# Fitting an antibody to a DUF5666 protein

How does an antibody grip a surface that mixes oily side chains, exposed backbone and positive charges? Nonpolar groups need cover, while polar groups need partners to replace the water they lose. This is the problem posed by our target, a DUF5666 domain-containing protein from Mesorhizobium.

Target sequence: MAREISIGDKVAILATAGKRIEDRVTLHIPTANFPYSIVDPKAKPGDKIRFEGEAVHVDEELDRVTVQVLGRVTVDAATVQMVAKYRRPRGTTPLHQKPI

Starting antibody Fv: VH: EVQLVQSGAEVKKPGASVKVSCKASGYTFTDDAIHWVRQAPGQGLEWIGYISPLVDIKTYRRKFQGRVTMTADTSTSTVYMELSSLRSEDTAVYYCARLDDSILNLRAYAYWGQGTLVTVSS VL: DVQVTQSPSSLSASVGDRVTITCRSSQSLLDSDGKNYLSWYLHKPGKAPQLLIYEASKRASGVPDRFSGSGSGTDFTLTISSLQPEDFATYYCQQASFHPTTFGQGTKVEIK

Structure prediction before any mutation:
Amino acid sequence: MAREISIGDKVAILATAGKRIEDRVTLHIPTANFPYSIVDPKAKPGDKIRFEGEAVHVDEELDRVTVQVLGRVTVDAATVQMVAKYRRPRGTTPLHQKPI
Amino acid sequence: EVQLVQSGAEVKKPGASVKVSCKASGYTFTDDAIHWVRQAPGQGLEWIGYISPLVDIKTYRRKFQGRVTMTADTSTSTVYMELSSLRSEDTAVYYCARLDDSILNLRAYAYWGQGTLVTVSS
Amino acid sequence: DVQVTQSPSSLSASVGDRVTITCRSSQSLLDSDGKNYLSWYLHKPGKAPQLLIYEASKRASGVPDRFSGSGSGTDFTLTISSLQPEDFATYYCQQASFHPTTFGQGTKVEIK
Repeated sequence: MAREISIGDKVAILATAGKRIEDRVTLHIPTANFPYSIVDPKAKPGDKIRFEGEAVHVDEELDRVTVQVLGRVTVDAATVQMVAKYRRPRGTTPLHQKPI
Repeated sequence: EVQLVQSGAEVKKPGASVKVSCKASGYTFTDDAIHWVRQAPGQGLEWIGYISPLVDIKTYRRKFQGRVTMTADTSTSTVYMELSSLRSEDTAVYYCARLDDSILNLRAYAYWGQGTLVTVSS
Repeated sequence: DVQVTQSPSSLSASVGDRVTITCRSSQSLLDSDGKNYLSWYLHKPGKAPQLLIYEASKRASGVPDRFSGSGSGTDFTLTISSLQPEDFATYYCQQASFHPTTFGQGTKVEIK
């Protein structure tokens, strides 16, 4: 069971490379609504590519999280990996949940 | 040529379920997700969810969570959308659709089924 | 959910007219990757929707160049430079920058 994800946490997602079109490769992310793409001249279909990003929205009812990594990516919370728990710097205000 | 062919029109009573099929051809069925979108009379289009046949991954819009089930049969290249506990507001034309990732069109539906009218009436 | 609202709801025009339809989003569709995920569809009764424009301004394969899309952020426009008889239809915008993807209520274009 993964730790509970909160806004500000750094998390990782694992994408699978799909089709190559010129210097771009498509990326399929488990439980994401749409595929993404990146510039990667070396990536081949089937390659696993790890991305780290900040959690910017958490839907506790549906257990989904939105991560700022390739744009906004919304996935099931169970499919992301905790990288670093957010620790609020002394003397700052709490993070606000962004719309998804 | 990519084609999505859907099952025929259905008439249902409130409280029943409906299962609409979408048969795919002209591409490798397991490579891409199939999305479902509906249009109620006099309304715009509404996204329901998608299924990725290769890995049997499913995502449903929140309002349909608990009432919709999507399945795939790779042996027939067919996906199914089942909607339960039907209400009169579920009367709509239901479409299956997919993206065209061959041109990096990753979030717009380039290919659509012909639509399936589902009518829910007492 | 992020809403997209089209205007006008309907319009009448003659063959050869320039037609402009707008789509306004409740939030900016410009994503951190620099793209606006806003698409336009043509829909005729009894037919499937047909994709015209994706990523705000890119024309889908096989779509005539009289169709163009523009805009960024919250305001987007579909323009038909010279309306043809086959362009009589209802037009829809779709945002896919935010989950869930949502569609406008449509703009009916009637040929006078």

Numbering runs sequentially along each chain. Antibody residues are marked heavy or light, and all others are the target's. The site includes a loop from Thr31 to Pro35 and strands bearing Lys19, His28 and Arg72.

Every structure and effect on binding here comes from computation, with no experiment behind it. Each variant is built on the best so far, the working design, and replaces it only when predicted to bind better.

## CDR-H3 and CDR-L1

Does heavy L104P give better predicted affinity than the starting design has?

Result: Yes, better predicted affinity. Proline keeps the leucine's contact with Arg24, while heavy Asn105 gains contact with Ser37 and the backbone of light Thr101 hydrogen-bonds to Asn33. Proline restricts the backbone, so it may steady a useful loop shape. The change is carried forward.

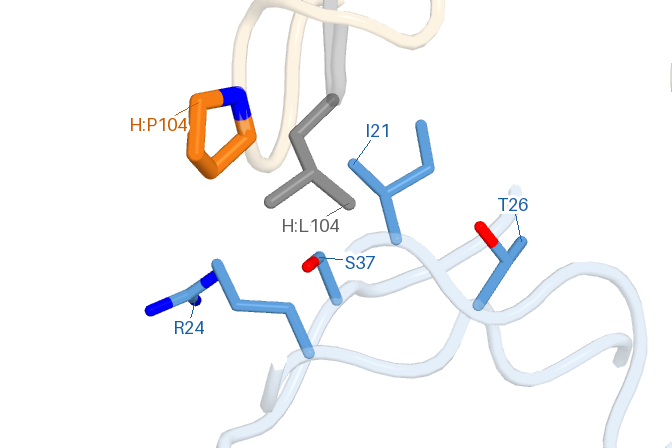
Heavy L104P, with the old side chain gray, the new one orange, and target Ile21, Arg24, Thr26 and Ser37 blue. In every panel, a dashed line is a polar contact in that particular model; the discussion ignores those that don't recur across predictions.

How does binding shift, if at all, with light L30G?

Result: Predicted binding doesn't shift. Leucine and glycine alike only graze Arg72, which suggests that this side chain contributes little.

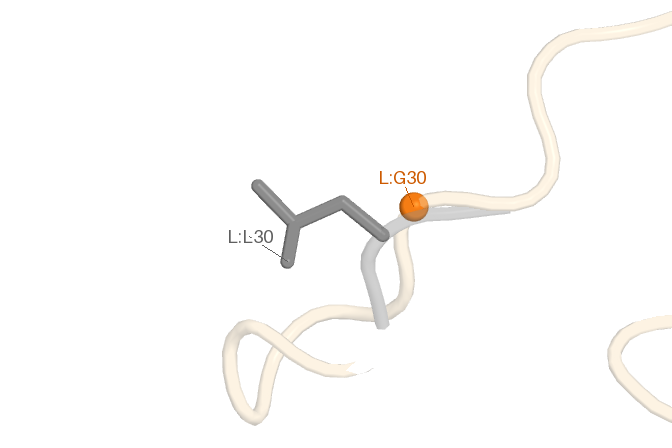
Light L30G, with no target residue near enough to draw.

## Loops of both chains

Following heavy I57L + heavy P104L + light H99Q, how does the variant compare with the working design?

Result: It is predicted to bind worse. Heavy Leu57 still lies against His28 and Pro30, and heavy Leu104 touches Ser37 as well as Arg24. Light Gln99 trades histidine's hydrogen bond to the Thr31 backbone, and its contacts with Arg64 and Thr74, for bonds to Tyr36 and the Asn33 backbone. That trade or the lost proline may be costly, but the effects cannot be separated.

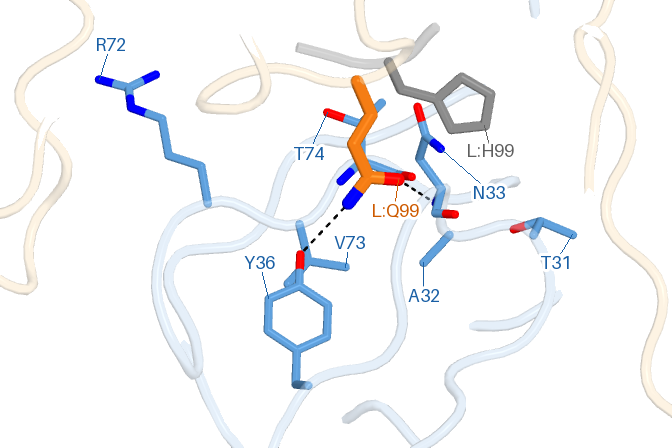
Light H99Q among target Thr31, Ala32, Asn33, Tyr36 and Thr74.

Does heavy L54D + heavy P104W + light D33L improve the computed affinity?

Result: No, computed affinity is poorer. Heavy Asp54 loses leucine's contact with Gly18, and neighbouring heavy Val55 leaves Thr16. Heavy Trp104 extends beyond Arg24 to Ser37 and Val39, and light Leu33 meets Leu70 and Gly71 where aspartate had no steady partner. The added nonpolar contact may fail to repay a loosened CDR-H2 and the missing proline.

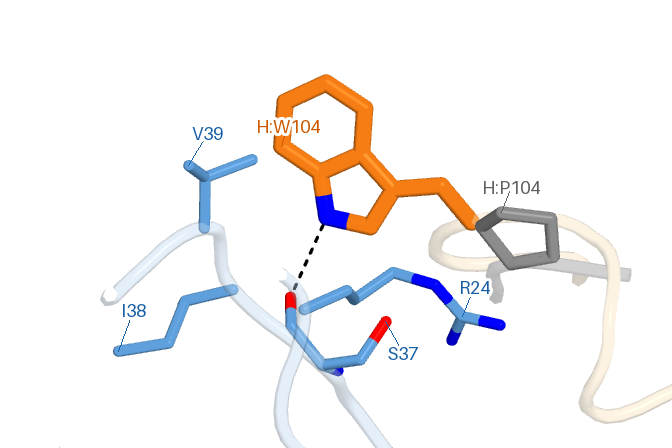
Heavy P104W beside target Arg24, Ser37, Ile38 and Val39.

## The heavy chain around Phe34 and His28

What happens to binding with heavy R107K?

Result: Modelled binding stays about level. Lysine keeps arginine's contact with Phe34 and adds Tyr36. Either long, positive side chain seems able to lie along the ring.

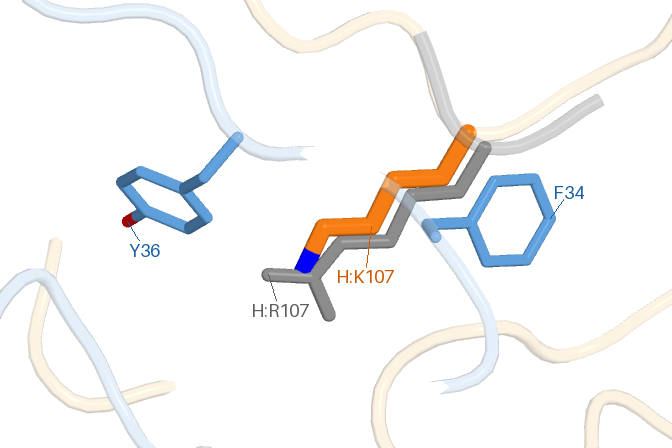
Heavy R107K with target Phe34 and Tyr36.

After heavy L99F, how does the antibody compare with the working design?

Result: It is predicted to bind far worse. Phenylalanine touches Phe34 and Pro35, as leucine does, but heavy Trp47 loses Asn33, heavy Ile57 loses His28, and heavy Leu54 moves from Gly18 to His28. The larger, rigid ring probably disturbs the surrounding fit.

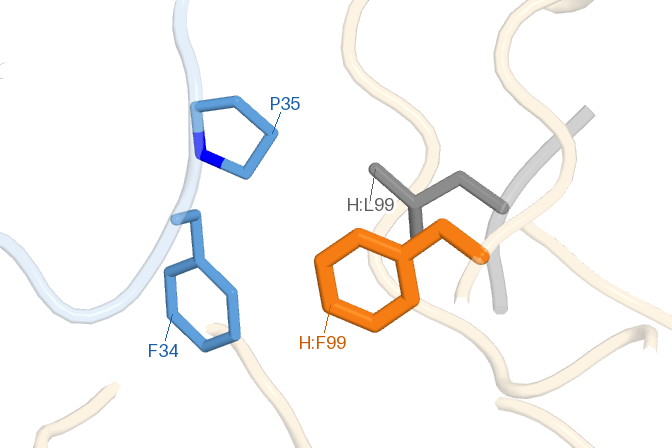
Heavy L99F against target Phe34 and Pro35.

Does heavy I57W raise the expected affinity?

Result: No, expected affinity is poorer. Tryptophan keeps Pro30 but exchanges His28 for Thr31, and the antibody shifts on the target. New contacts form, including a salt bridge from heavy Arg62 to Glu61, but heavy Leu54, Val55 and Thr59 lose Gly18, Thr16 and Thr31, respectively. The bulk appears to unseat CDR-H2.

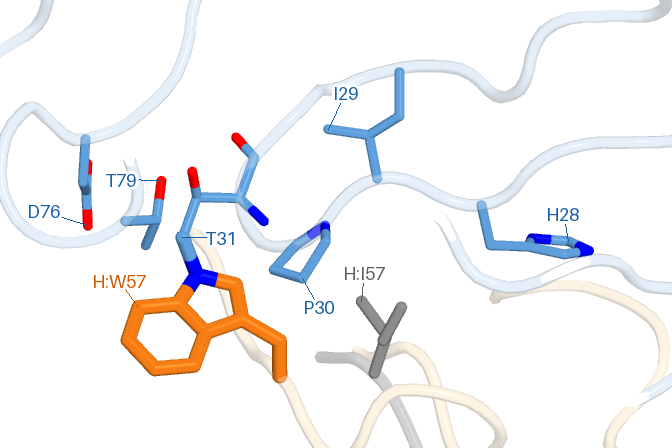
Heavy I57W near target His28, Pro30 and Thr31.

Which way, if either, does binding move with heavy D101F?

Result: Predicted binding holds steady. Aspartate's salt bridge with Lys19 and contact with Ile21 give way to a ring resting against Thr26, His28 and Pro35. The new packing may offset the lost charge pair, or neither may matter much.

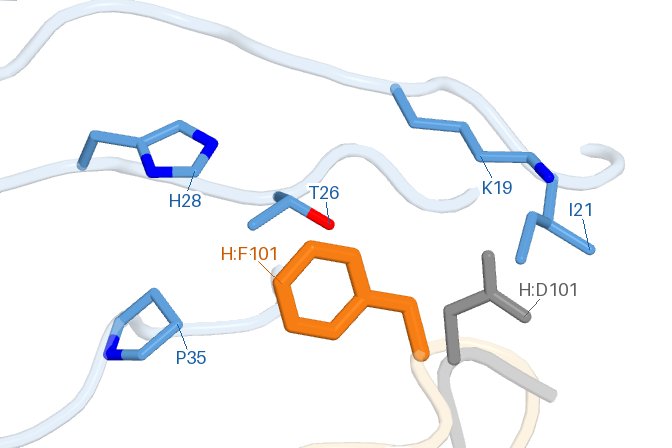
Heavy D101F with target Lys19, Ile21, Thr26, His28 and Pro35.

## The light chain around Thr74 and Arg72

Following light H99N, how does binding compare with the working design's?

Result: The variant is predicted to bind better. Asparagine keeps histidine's hydrogen bond to the Thr31 backbone, adds one to the Thr74 backbone, and bonds to Arg64 through its own backbone, though it gives up Ala32. Heavy Arg107 also gains a bond to Tyr36. The compact amide seems well sized to bridge these stretches of backbone, and it joins the working design.

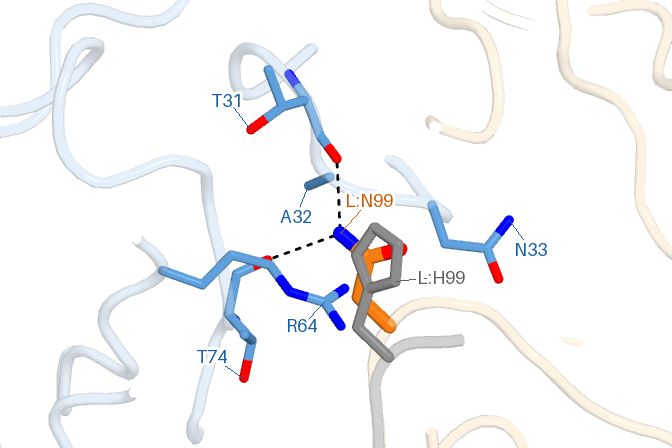
Light H99N among target Thr31, Asn33, Arg64 and Thr74.

Does light S32F + light A96G + light S97D give better modelled affinity?

Result: Yes, better modelled affinity. Light Phe32 replaces serine's hydrogen bond to Gln68 with packing against Val56, Gln68 and Arg72. Light Gly96 largely releases Phe34, while light Asp97 forms a salt bridge with Arg72, which serine only brushes. Surrounding that arginine with a ring and an opposite charge plausibly helps, though this variant cannot divide the credit. All three changes are carried forward.

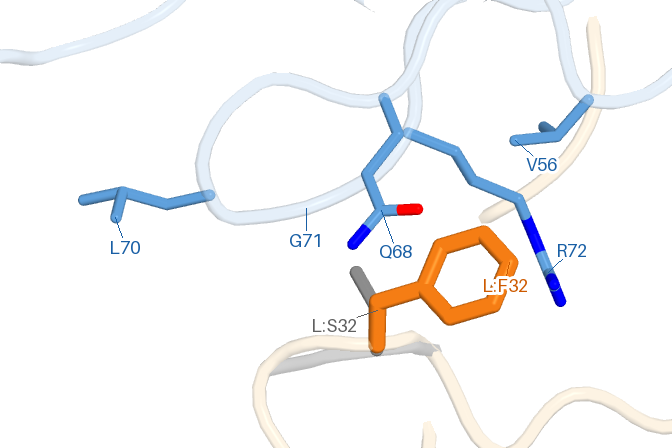
Light S32F beside target Val56, Gln68 and Arg72.

## The heavy chain at Phe34 and Lys19

How does binding respond to heavy R107Y?

Result: Computed binding is about unchanged. Tyrosine rests against Phe34 just as arginine does, so a positive charge appears unnecessary here.

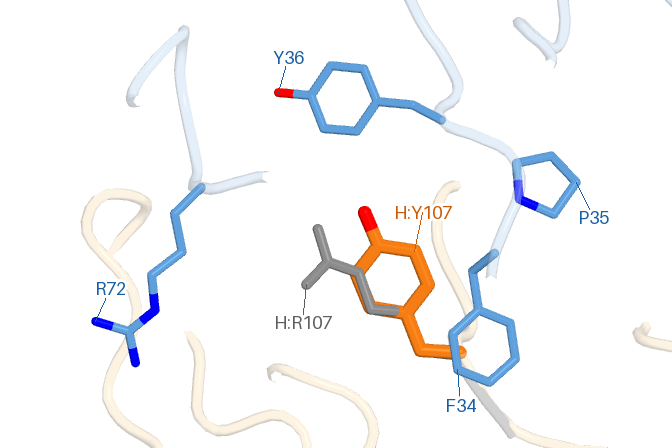
Heavy R107Y near target Phe34, Pro35, Tyr36 and Arg72.

With heavy D31N, where does the variant stand against the working design?

Result: It is predicted to bind comparably. The neutral amide loses aspartate's salt bridge and scarcely reaches Lys19. Competition from water may leave that charge pair worth little.

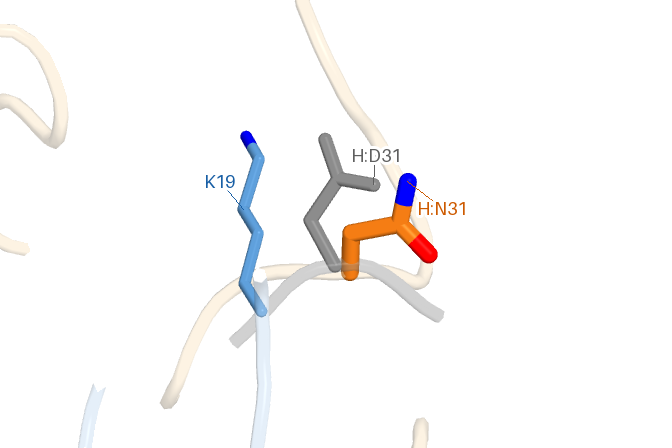
Heavy D31N with target Lys19.

## CDR-H2 and the light-chain loops

Does heavy S52D + light D97T + light N99Q improve predicted affinity?

Result: No, predicted affinity is far poorer. Heavy Asp52 preserves serine's hydrogen bond to His28, but brings a charge. Light Thr97 loses the Arg72 salt bridge, although light Asp31 picks one up. Light Gln99 gives up the bonds to Thr31, Thr74 and Arg64 for one to the Asn33 backbone. Glutamine may be too long for the bridge, but it is never tested alone.

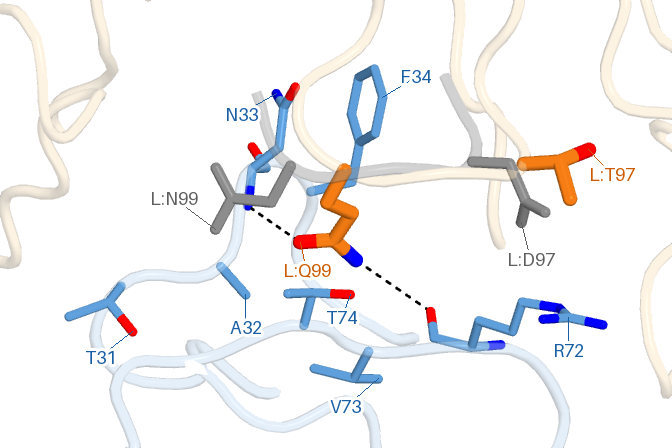
Light N99Q + light D97T with target Thr31, Asn33, Arg72 and Thr74.

How does binding shift, if at all, with light D97Q alone?

Result: Predicted binding shifts downward. Glutamine only skims Arg72 and Ile100, the salt bridge disappears, and light Gln27 loses its bond to the Ile100 backbone. This single change supports a real role for the aspartate.

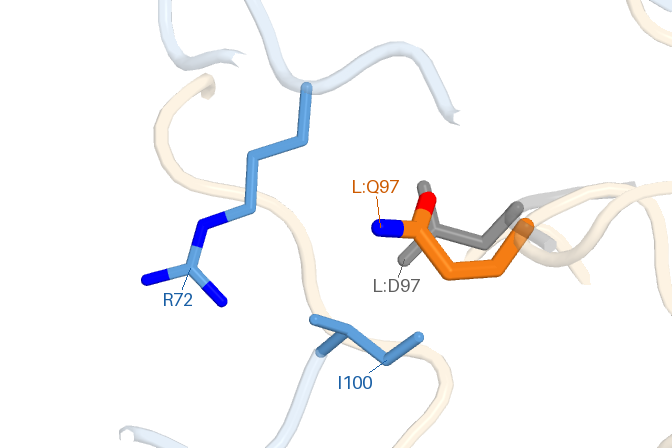
Light D97Q near target Arg72 and Ile100.

Following heavy S52T + light D33R + light P100A, how does the antibody compare?

Result: It is expected to bind far worse than the working design. Heavy Thr52 still touches His28, but the hydrogen bonds to it from this position and heavy Tyr50 vanish. Light Arg33 loses aspartate's contact with Gly71 and hardly reaches Tyr36. Light Ala100, like proline, makes little contact, yet may loosen CDR-L3. Any of these could contribute.

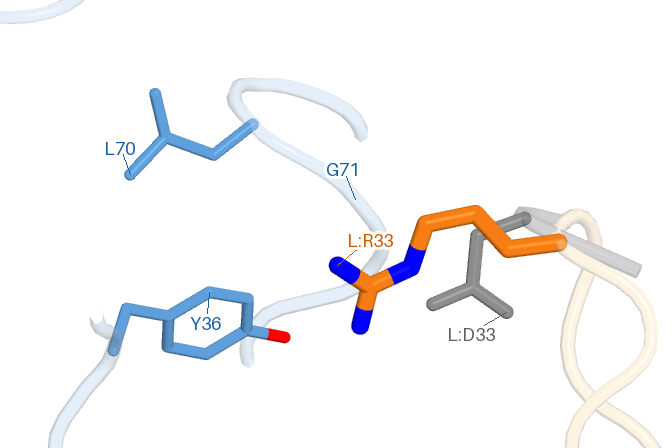
Light D33R with target Tyr36, Leu70 and Gly71.

## CDR-H3 beside Lys19

Does heavy D101E give better computed affinity?

Result: No, computed affinity is about equal. The longer acid keeps Ile21 but loses the Lys19 salt bridge, again suggesting that this pairing is dispensable.

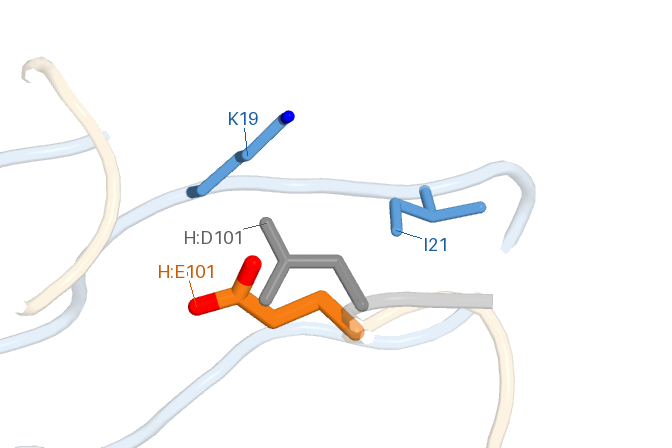
Heavy D101E beside target Lys19 and Ile21.

## The whole interface

The best design overall carries heavy L104P + light S32F + light A96G + light S97D + light H99N. It is predicted to bind far better than the start, with a confidently modelled interface.

Final sequence: VH: EVQLVQSGAEVKKPGASVKVSCKASGYTFTDDAIHWVRQAPGQGLEWIGYISPLVDIKTYRRKFQGRVTMTADTSTSTVYMELSSLRSEDTAVYYCARLDDSIPNLRAYAYWGQGTLVTVSS VL: DVQVTQSPSSLSASVGDRVTITCRSSQSLLDFDGKNYLSWYLHKPGKAPQLLIYEASKRASGVPDRFSGSGSGTDFTLTISSLQPEDFATYYCQQGDFNPTTFGQGTKVEIK

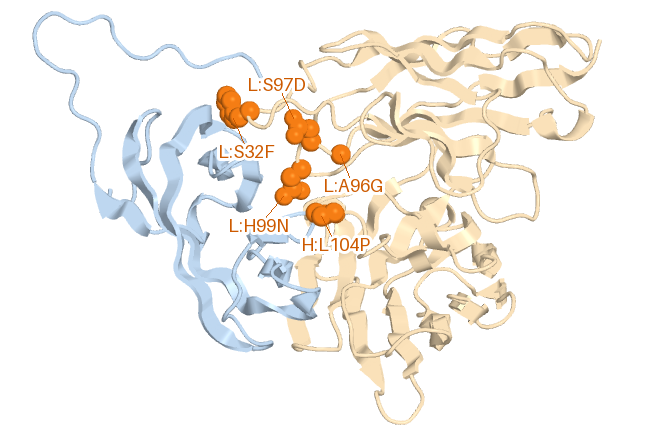
The final complex, with the target pale blue, the antibody pale orange and side chains that differ from the start as orange spheres.

So what does this target want? The predictions favor a short amide at light 99 to bridge the Thr31 and Thr74 backbones, an acid at light 97 facing Arg72, and proline at heavy 104 beside Arg24. Light Phe32 and Gly96 are supported only as part of a group. The predictions also favor keeping moderate aliphatic side chains, heavy Leu99 against Phe34 and heavy Ile57 against His28, and, less certainly, heavy Ser52 and Leu54.

Light 30 and heavy 31, 101 and 107 tolerate the changes tried, and no single salt bridge to Lys19 looks essential. The changes to avoid, by these predictions, are large rings at heavy 99 or 57, loss of the acid at light 97 and, tentatively, glutamine at light 99.